# Mutating a minibinder against a Bifidobacterium IrrE-like protein

The starting design is a 63-residue minibinder that lays a strand along an IrrE N-terminal-like domain-containing protein from Bifidobacterium. All structures and binding effects here are computed, and none has been measured.

Target: MILIDHKAYGRGGTLPGRIMPVNGRMSYDQMLQALDHTDVHVTEDVIRDEHLTGVYDEDLKTILIDSRMTNVQKRCTLVHELVHWKHGDQGCSSWLGQHEENRAQQETALLLISPDAYRRAEHECDADPYSMACQLDVTMFVLNTYQRMLHNGLCGCS

Starting binder: MEYEPLEYKQKDLGRTITRFVIQEDGKTKVKLIIEYNGREFEINFESPAKEKIKGPRVFLSRI

Predicted complex (target, then binder):
């Protein structure tokens, strides 16, 4: 008889062997090294599309990173694709794929930006967004995602 | 070089994606044909994985 536990032990029971292996204090190269003990593969090549930065392929557990990007862009893209790997995202429909993508954007922002680092950057940069993104070592896209989450959290219910 | 098409068409970011796969030399080579607004773009990459291909989807990212 299986009882639903209010305190759910979800992490260990949901996807064994797929635990986020990186954190927001790591450089891109440190993240690549941390992946050596995982089943996910990272490769770099030119992506000849004006808007795309990366690709995740669940069957192959393989991440493609556009080789022309800066280390900041590569770091942000790698975390984003690792969120897809962690969840085993397949994007089976346009609605499910959009949910999985929104979740990946949010989890990426929360991994790369801590509340303390954000407050320091806001103060030290006089809230200038470009200066803040540089200090936080993230793209403007990631910073904007974090800021949207803060506004939603201010309006949210507990 | 020969590709066996794994015919999975999907839509992501307004694009239609067709995936072609070949396994050779101990690696898997992937070609994605991406169609957007009547134009085609090609993305190629390699993976050391030799997994059985079951008709996967891929995620395209911009960030």
């Amino acid at each position: 008889m299986i009882l639903i536990d209010h305190k759910a032990y979800g992490r260990g029971g949901t996807l064994p062997g797929r635990i986020m292996p990186v954190n927001g204090r790591m450089s891109y190269d440190q993240m690549l090294q941390a992946l050596d003990h995982t089943d996910v593969h990272v490769t770099e090549d030119v992506i000849r599309d004006e808007h795309l930065t990366g690709v995740y392929d669940e069957d192959l557990k393989t991440i493609l990173i556009d080789s022309r990007m800066t280390n900041v862009q590569k770091r942000c893209t790698l975390v984003h694709e690792l969120v897809h790997w962690k969840h085993g995202d397949q994007g089976c429909s346009s609605w499910l794929g959009q949910h999985e993508e929104n979740r990946a954007q949010q989890e990426t922002a929360l991994l790369l930006i801590s509340p303390d680092a954000y407050r320091r950057a806001e103060h030290e940069c006089d809230a200038d967004p470009y200066s803040m993104a540089c200090q936080l070592d993230v793209t403007m896209f990631v910073l904007n995602t974090y800021q949207r989450m803060l506004h939603n959290g201010l309006c949210g219910c507990s | 070089m020969e590709y066996e098409p794994l015919e999975y068409k999907q839509k992501d970011l307004g694009r239609t994606i067709t995936r072609f796969v070949i396994q050779e030399d101990g690696k898997t080579k992937v070609k994605l044909i991406i169609e957007y607004n009547g134009r085609e773009f090609e993305i190629n990459f390699e993976s050391p994985a030799k997994e059985k291909i079951k008709g996967p989807r891929v995620f395209l990212s911009r960030i």

The binder's fifth strand pairs through F59 and S61 with the backbone of target T53, G54 and Y56, and its terminal I63 rests against the target's helices. Its fourth strand covers target I47, L60, T62 and L64, while binder R15 and R19 form salt bridges with target D49 and D57, respectively.

Each design mutates the reference, meaning the best binder so far, and is compared with it. Residues belong to the binder unless marked as the target's.

## Design 1: D12->Q + N44->Y

D12 is a loop residue with no stable target contact, and N44, on the fourth strand, grazes target D45 and L64. Predicted affinity increases, and this design becomes the reference. Q12 and Y44 touch no more than their predecessors, so the contacts leave the gain unexplained.

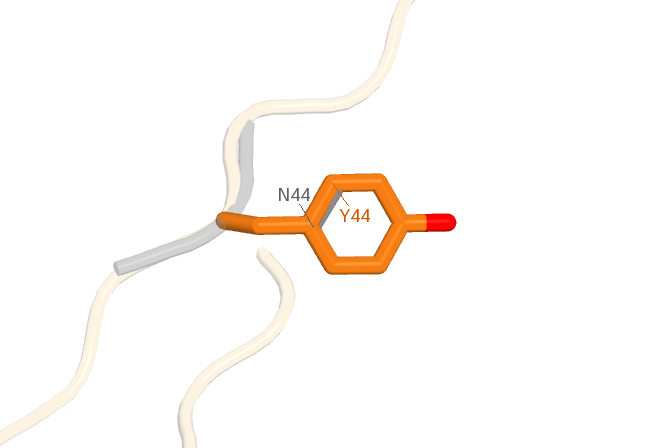
N44->Y, with the old side chain gray and the new one orange; target residues, blue in these close-ups, are too distant to appear. Here and below, any dashes link polar atoms that lie close in one sampled model; the text counts only contacts that most of the models share.

## Design 2: F59->Y + S61->R

On the pairing strand, F59 packs against target Y56, H84, D89 to G91, G97 and E100, and S61 hydrogen-bonds to target E81. Predicted affinity decreases sharply, and both mutations are discarded. No reliable binding mode emerges. Arginine could complement the nearby acids, but this stretch may lack room for it or for tyrosine's hydroxyl.

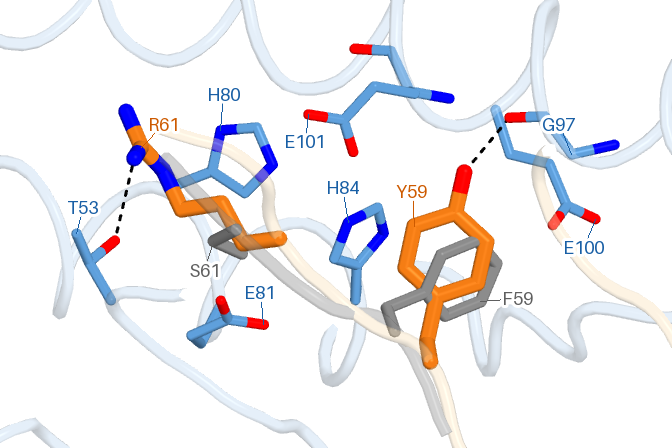
F59->Y + S61->R among target T53, H80, E81, H84, E100 and E101.

## Design 3: L13->M + P56->S

Both are loop residues, L13 brushing target L52 and P56 brushing target Q90. Predicted affinity is essentially unchanged, so the reference stays. M13 remains marginal, while S56 hydrogen-bonds to target D59 and Q90. Lost packing elsewhere, including A49 against target L60, may cancel any benefit.

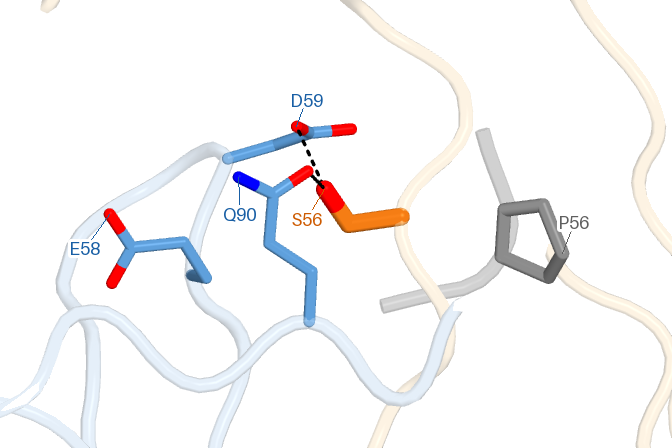
P56->S beside target E58, D59 and Q90.

## Design 4: R15->Q + K54->R

R15, on the second strand, has its salt bridge with target D49 and leans on target L52. The loop backbone at K54 hydrogen-bonds to target D59. Predicted affinity holds steady, and neither mutation is kept. Q15 loses its hold and R54 only skims target D59, suggesting that the original interactions contribute little.

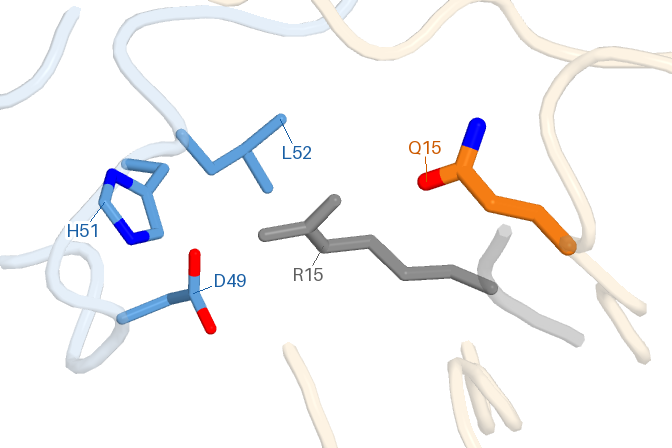
R15->Q near target D49, H51 and L52.

## Design 5: I17->V + A49->P

I17, on the second strand, has no lasting target contact, while A49 packs against target L60 from a loop. The pair decreases predicted affinity and is dropped. Neither new residue engages the target. K50 takes up contact with target L60, but S47 loses its hydrogen bond to target T62. Proline's constrained backbone may be reshaping the turn.

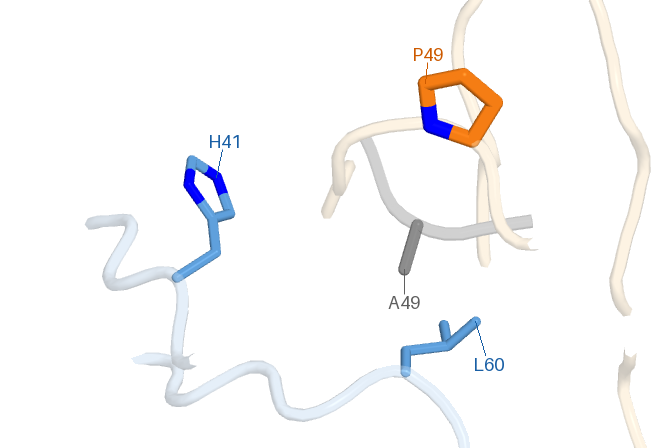
A49->P with target H41 and L60.

## Design 6: K11->D + P56->L

K11, on the first strand, makes no consistent target contact, and P56 lies lightly against target Q90. Predicted affinity increases substantially, giving a new reference.

D11 grazes target C92 and S93, and the L56 backbone hydrogen-bonds to target D59. K9 now bonds to the backbone of target G91, and Q12 packs against target G97 and Q98, while the R15 salt bridge disappears. Better seating of the first strand and its loop may explain the gain, though neither mutation is tested alone.

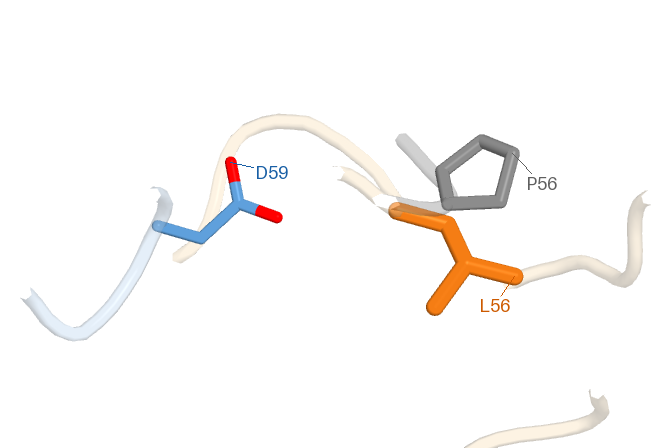
P56->L next to target D59.

## Design 7: S47->A + I63->A

S47, on the fourth strand, packs against target L60 and T62 and hydrogen-bonds to the latter. I63 touches target C76, T77, H80 and F141. Predicted affinity increases, and both alanines enter the reference.

A47 preserves the packing without the hydroxyl. A63 keeps a backbone bond to target T53 and contact with target T77 and H80. K50 and G55 gain hydrogen bonds to target D59, so the smaller side chains may let that binder loop settle more favorably.

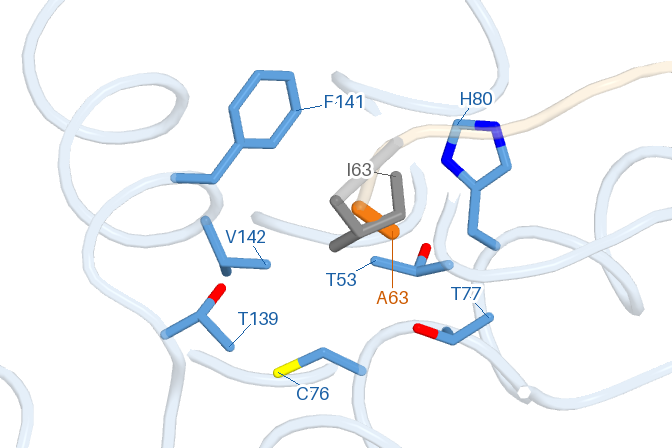
I63->A facing target T53, C76, T77, H80 and F141.

## Design 8: V58->W + S61->Y

In the pairing strand, V58 rests on target D57, and S61 bonds to target T53, G54 and E81. The result is a steep decrease in predicted affinity, so the reference stands. The complex has no dependable pose. Either ring could obstruct strand pairing, although this second setback with a bulky residue at 61 suggests limited space there.

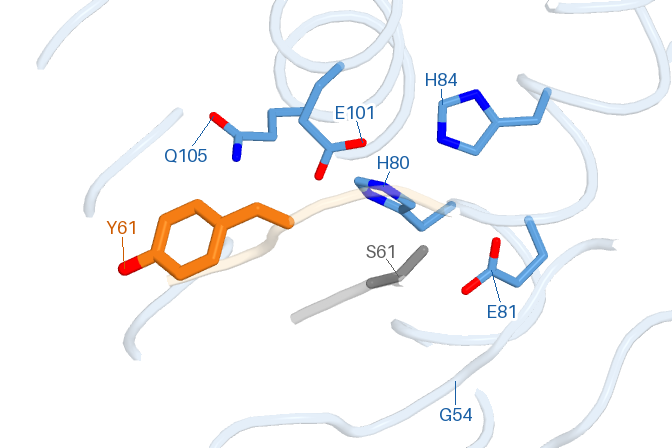
S61->Y laid onto the earlier design's pose, near target G54, H80, E81, H84, E101 and Q105.

## Design 9: I43->Y + L56->N

I43 makes a hydrophobic contact from the fourth strand to target I47, and L56 has its backbone bond to target D59. Predicted affinity decreases heavily, and the pair is rejected. The binder cannot be placed with confidence. Tyrosine might crowd the aliphatic contact, or asparagine might alter the loop.

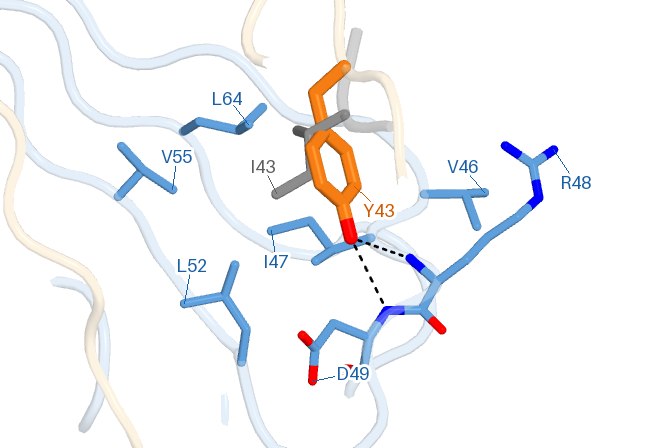
I43->Y near target I47, D49, L52, V55 and L64.

## Design 10: K54->E + F59->V

K54 now only grazes target D59. F59 pairs with the backbone of target Y56 and packs against target H84, D89 to G91 and E100. Together the mutations increase predicted affinity, and both are carried forward.

E54 stays peripheral. V59 keeps the pairing and most of the packing, giving up target E100 and adding target Y56. Valine favors strand conformations and may fit this site more easily, but its share of the gain is unresolved.

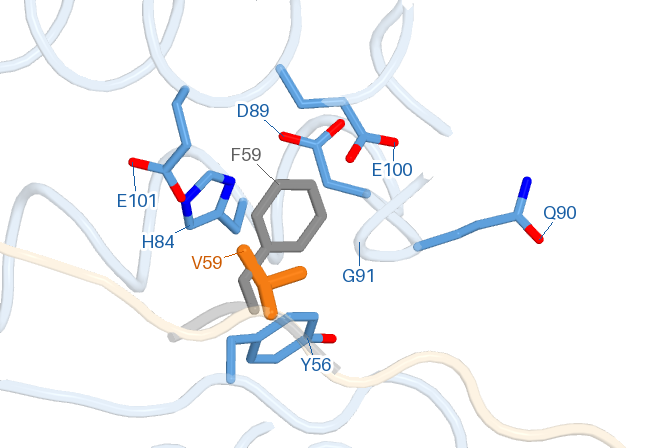
F59->V among target Y56, H84, D89, Q90, G91 and E100.

## Design 11: R19->P + A63->I

R19, on the second strand, forms salt bridges with target D57 and D59, while A63 touches target T77 and H80. There is little change in predicted affinity, and the reference is retained. P19 loses the bridges, whereas I63 additionally reaches target C76, T108, F141 and V142. These effects could offset each other, or both could be minor.

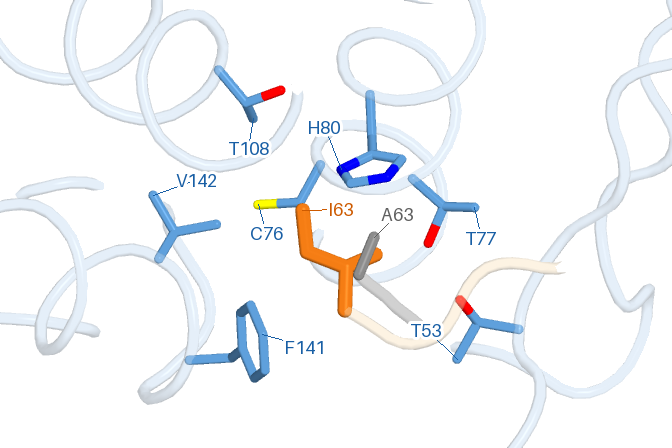
A63->I beside target C76, T77, H80, T108, F141 and V142.

## Design 12: L60->R + R62->V

L60 packs from the pairing strand against target L52 and V55, and R62, just beyond it, lies on target H51. Predicted affinity decreases drastically, so neither mutation survives. No trustworthy pose is found. Placing a charge against two hydrophobic side chains is a plausible cause, though losing R62 may also matter.

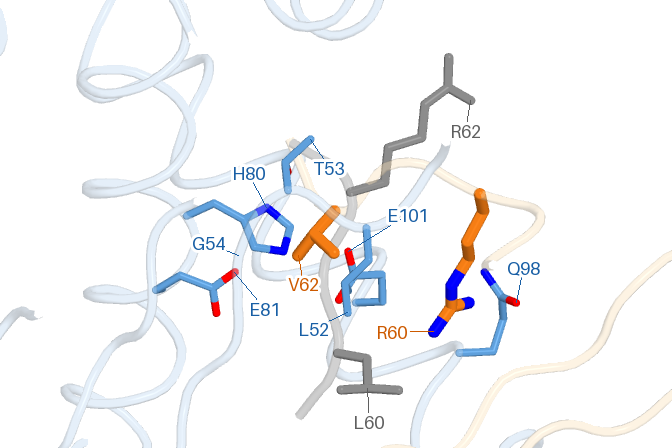
L60->R + R62->V with target L52, T53, G54, H80 and E81.

## Design 13: A47->E + L56->F

A47 sits against target L60 and T62, and L56 makes glancing contact with target D59 and Q90. A large decrease in predicted affinity leaves the reference in place. The binding mode is uncertain. Glutamate may be too large and charged for a spot that accepts alanine and serine, but F56 could share the blame.

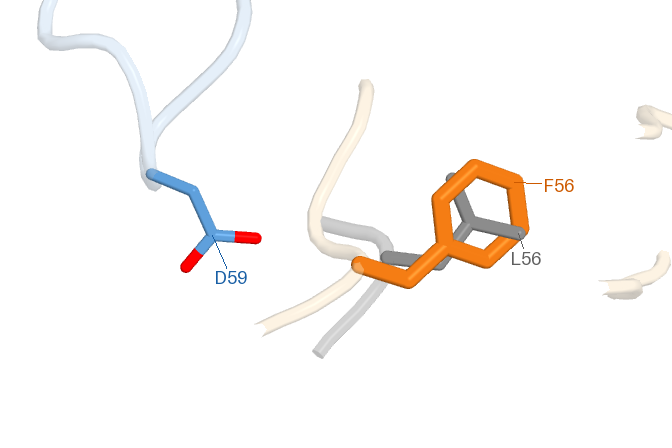
L56->F next to target D59.

## Design 14: D11->E + R19->Y

D11 skims the target loop from G91 to S94, and R19 bridges to target D57 and D59. Predicted affinity decreases markedly, and the design is set aside.

Y19 hydrogen-bonds to target D57, while E11 has no stable contact. K9 loses its bonds to target Q90 and G91, and Q12 trades its backbone pairing with target C92 for a bond to target G91. Since design 11 loses the R19 bridges without a net penalty, disruption around position 11 is a reasonable, unproven explanation.

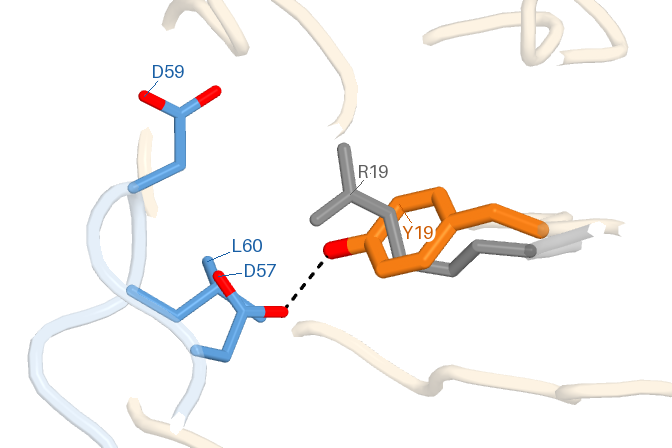
R19->Y near target D57, D59 and L60.

## Design 15: G55->D + A63->I

G55 lies in the loop at the fringe of target D59, and A63 contacts target T77 and H80. This combination decreases predicted affinity and is not kept. D55 puts a negative charge near target D59, which I53 no longer touches, and I63 packs against target T77 and F141. Repulsion or lost glycine flexibility seems likely, although isoleucine may contribute.

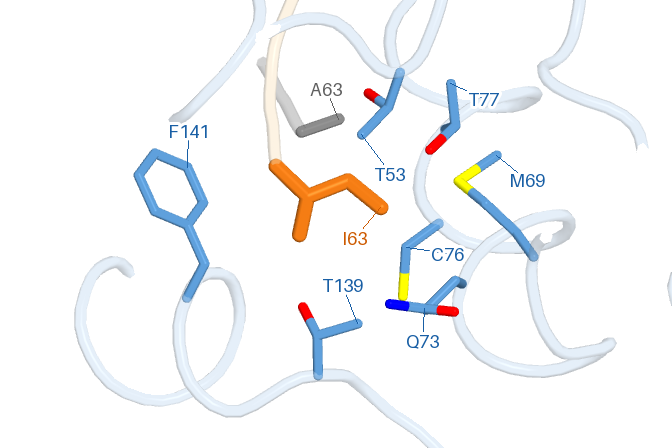
A63->I near target T53, C76, T77, T139 and F141.

## Design 16: I53->M + R57->K

In the same loop, I53 packs against target D59 and L60. R57 pairs with the backbone of target E58, touches target Q90 and forms a salt bridge with target D59. Predicted affinity stays about level, so the reference does not change. Both new residues let go of target D59 but keep their other contacts. K50 forms a salt bridge to that aspartate, possibly compensating.

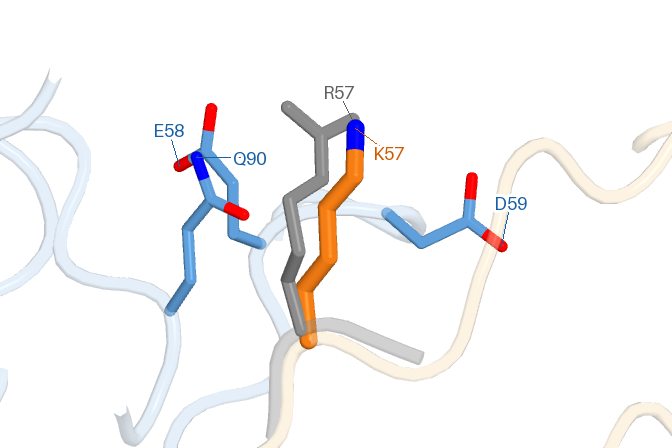
R57->K with target E58, D59 and Q90.

## Design 17: E46->D + V58->G

E46, on the fourth strand, lightly touches target T43 and T62. V58 packs against target D57 and pairs with the backbone of target Q90. Predicted affinity decreases severely, and both mutations are discarded. No convincing pose remains. Glycine removes packing and may loosen the pairing strand, though aspartate is also a poor strand former.

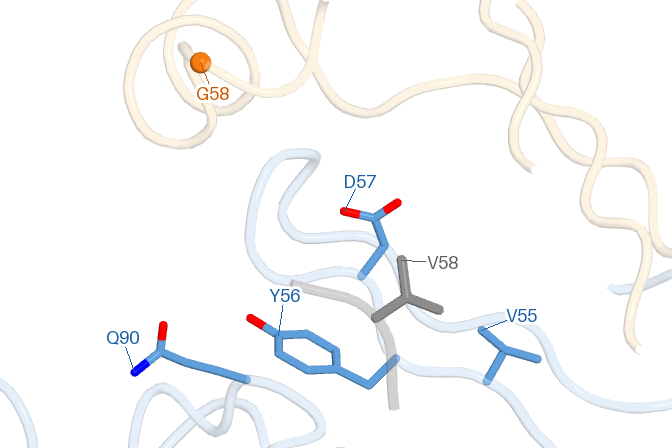
V58->G laid onto the earlier design's pose, near target V55, Y56, D57 and Q90.

## The best design and what the target favors

Design 10 is the best overall, with a confidently modelled interface and much higher predicted affinity than the start. It carries K11->D + D12->Q + N44->Y + S47->A + K54->E + P56->L + F59->V + I63->A.

Final binder: MEYEPLEYKQDQLGRTITRFVIQEDGKTKVKLIIEYNGREFEIYFEAPAKEKIEGLRVVLSRA

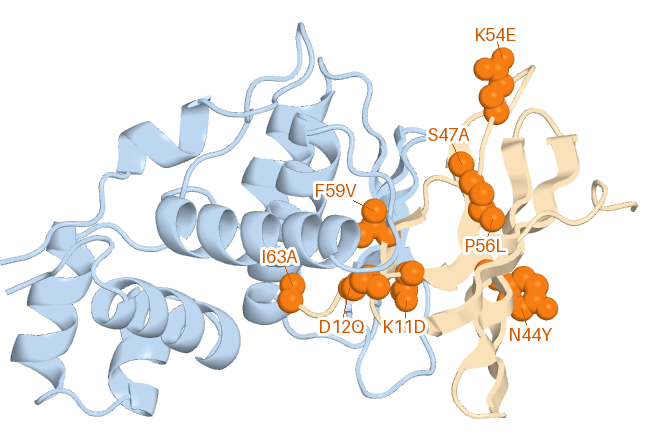
The final complex, with the target pale blue, the binder pale orange and the mutated side chains as orange spheres.

Because mutations come in pairs, individual preferences are inferences. Above all, the predictions favor an intact strand at binder positions 58 to 61, pairing with target T53, G54, Y56 and Q90. That suggests valines at 58 and 59, a hydrophobic residue at 60 for target L52 and V55, and a small polar one at 61 for target E81.

Alongside it, the predictions favor hydrophobic I43 and F45 over target I47, T62 and L64, and a small residue at 47 against target L60. K9 and Q12 hold the target's Q90 to C92 loop, with aspartate at 11 and leucine at 56 accompanying the largest gain. A basic residue near target D59 fits well, though individual salt bridges appear replaceable, and alanine suffices at 63.

The predictions argue against bulk at 61, tryptophan or glycine at 58, tyrosine at 43, a charge at 47 or 60, proline at 49 and an acid at 55.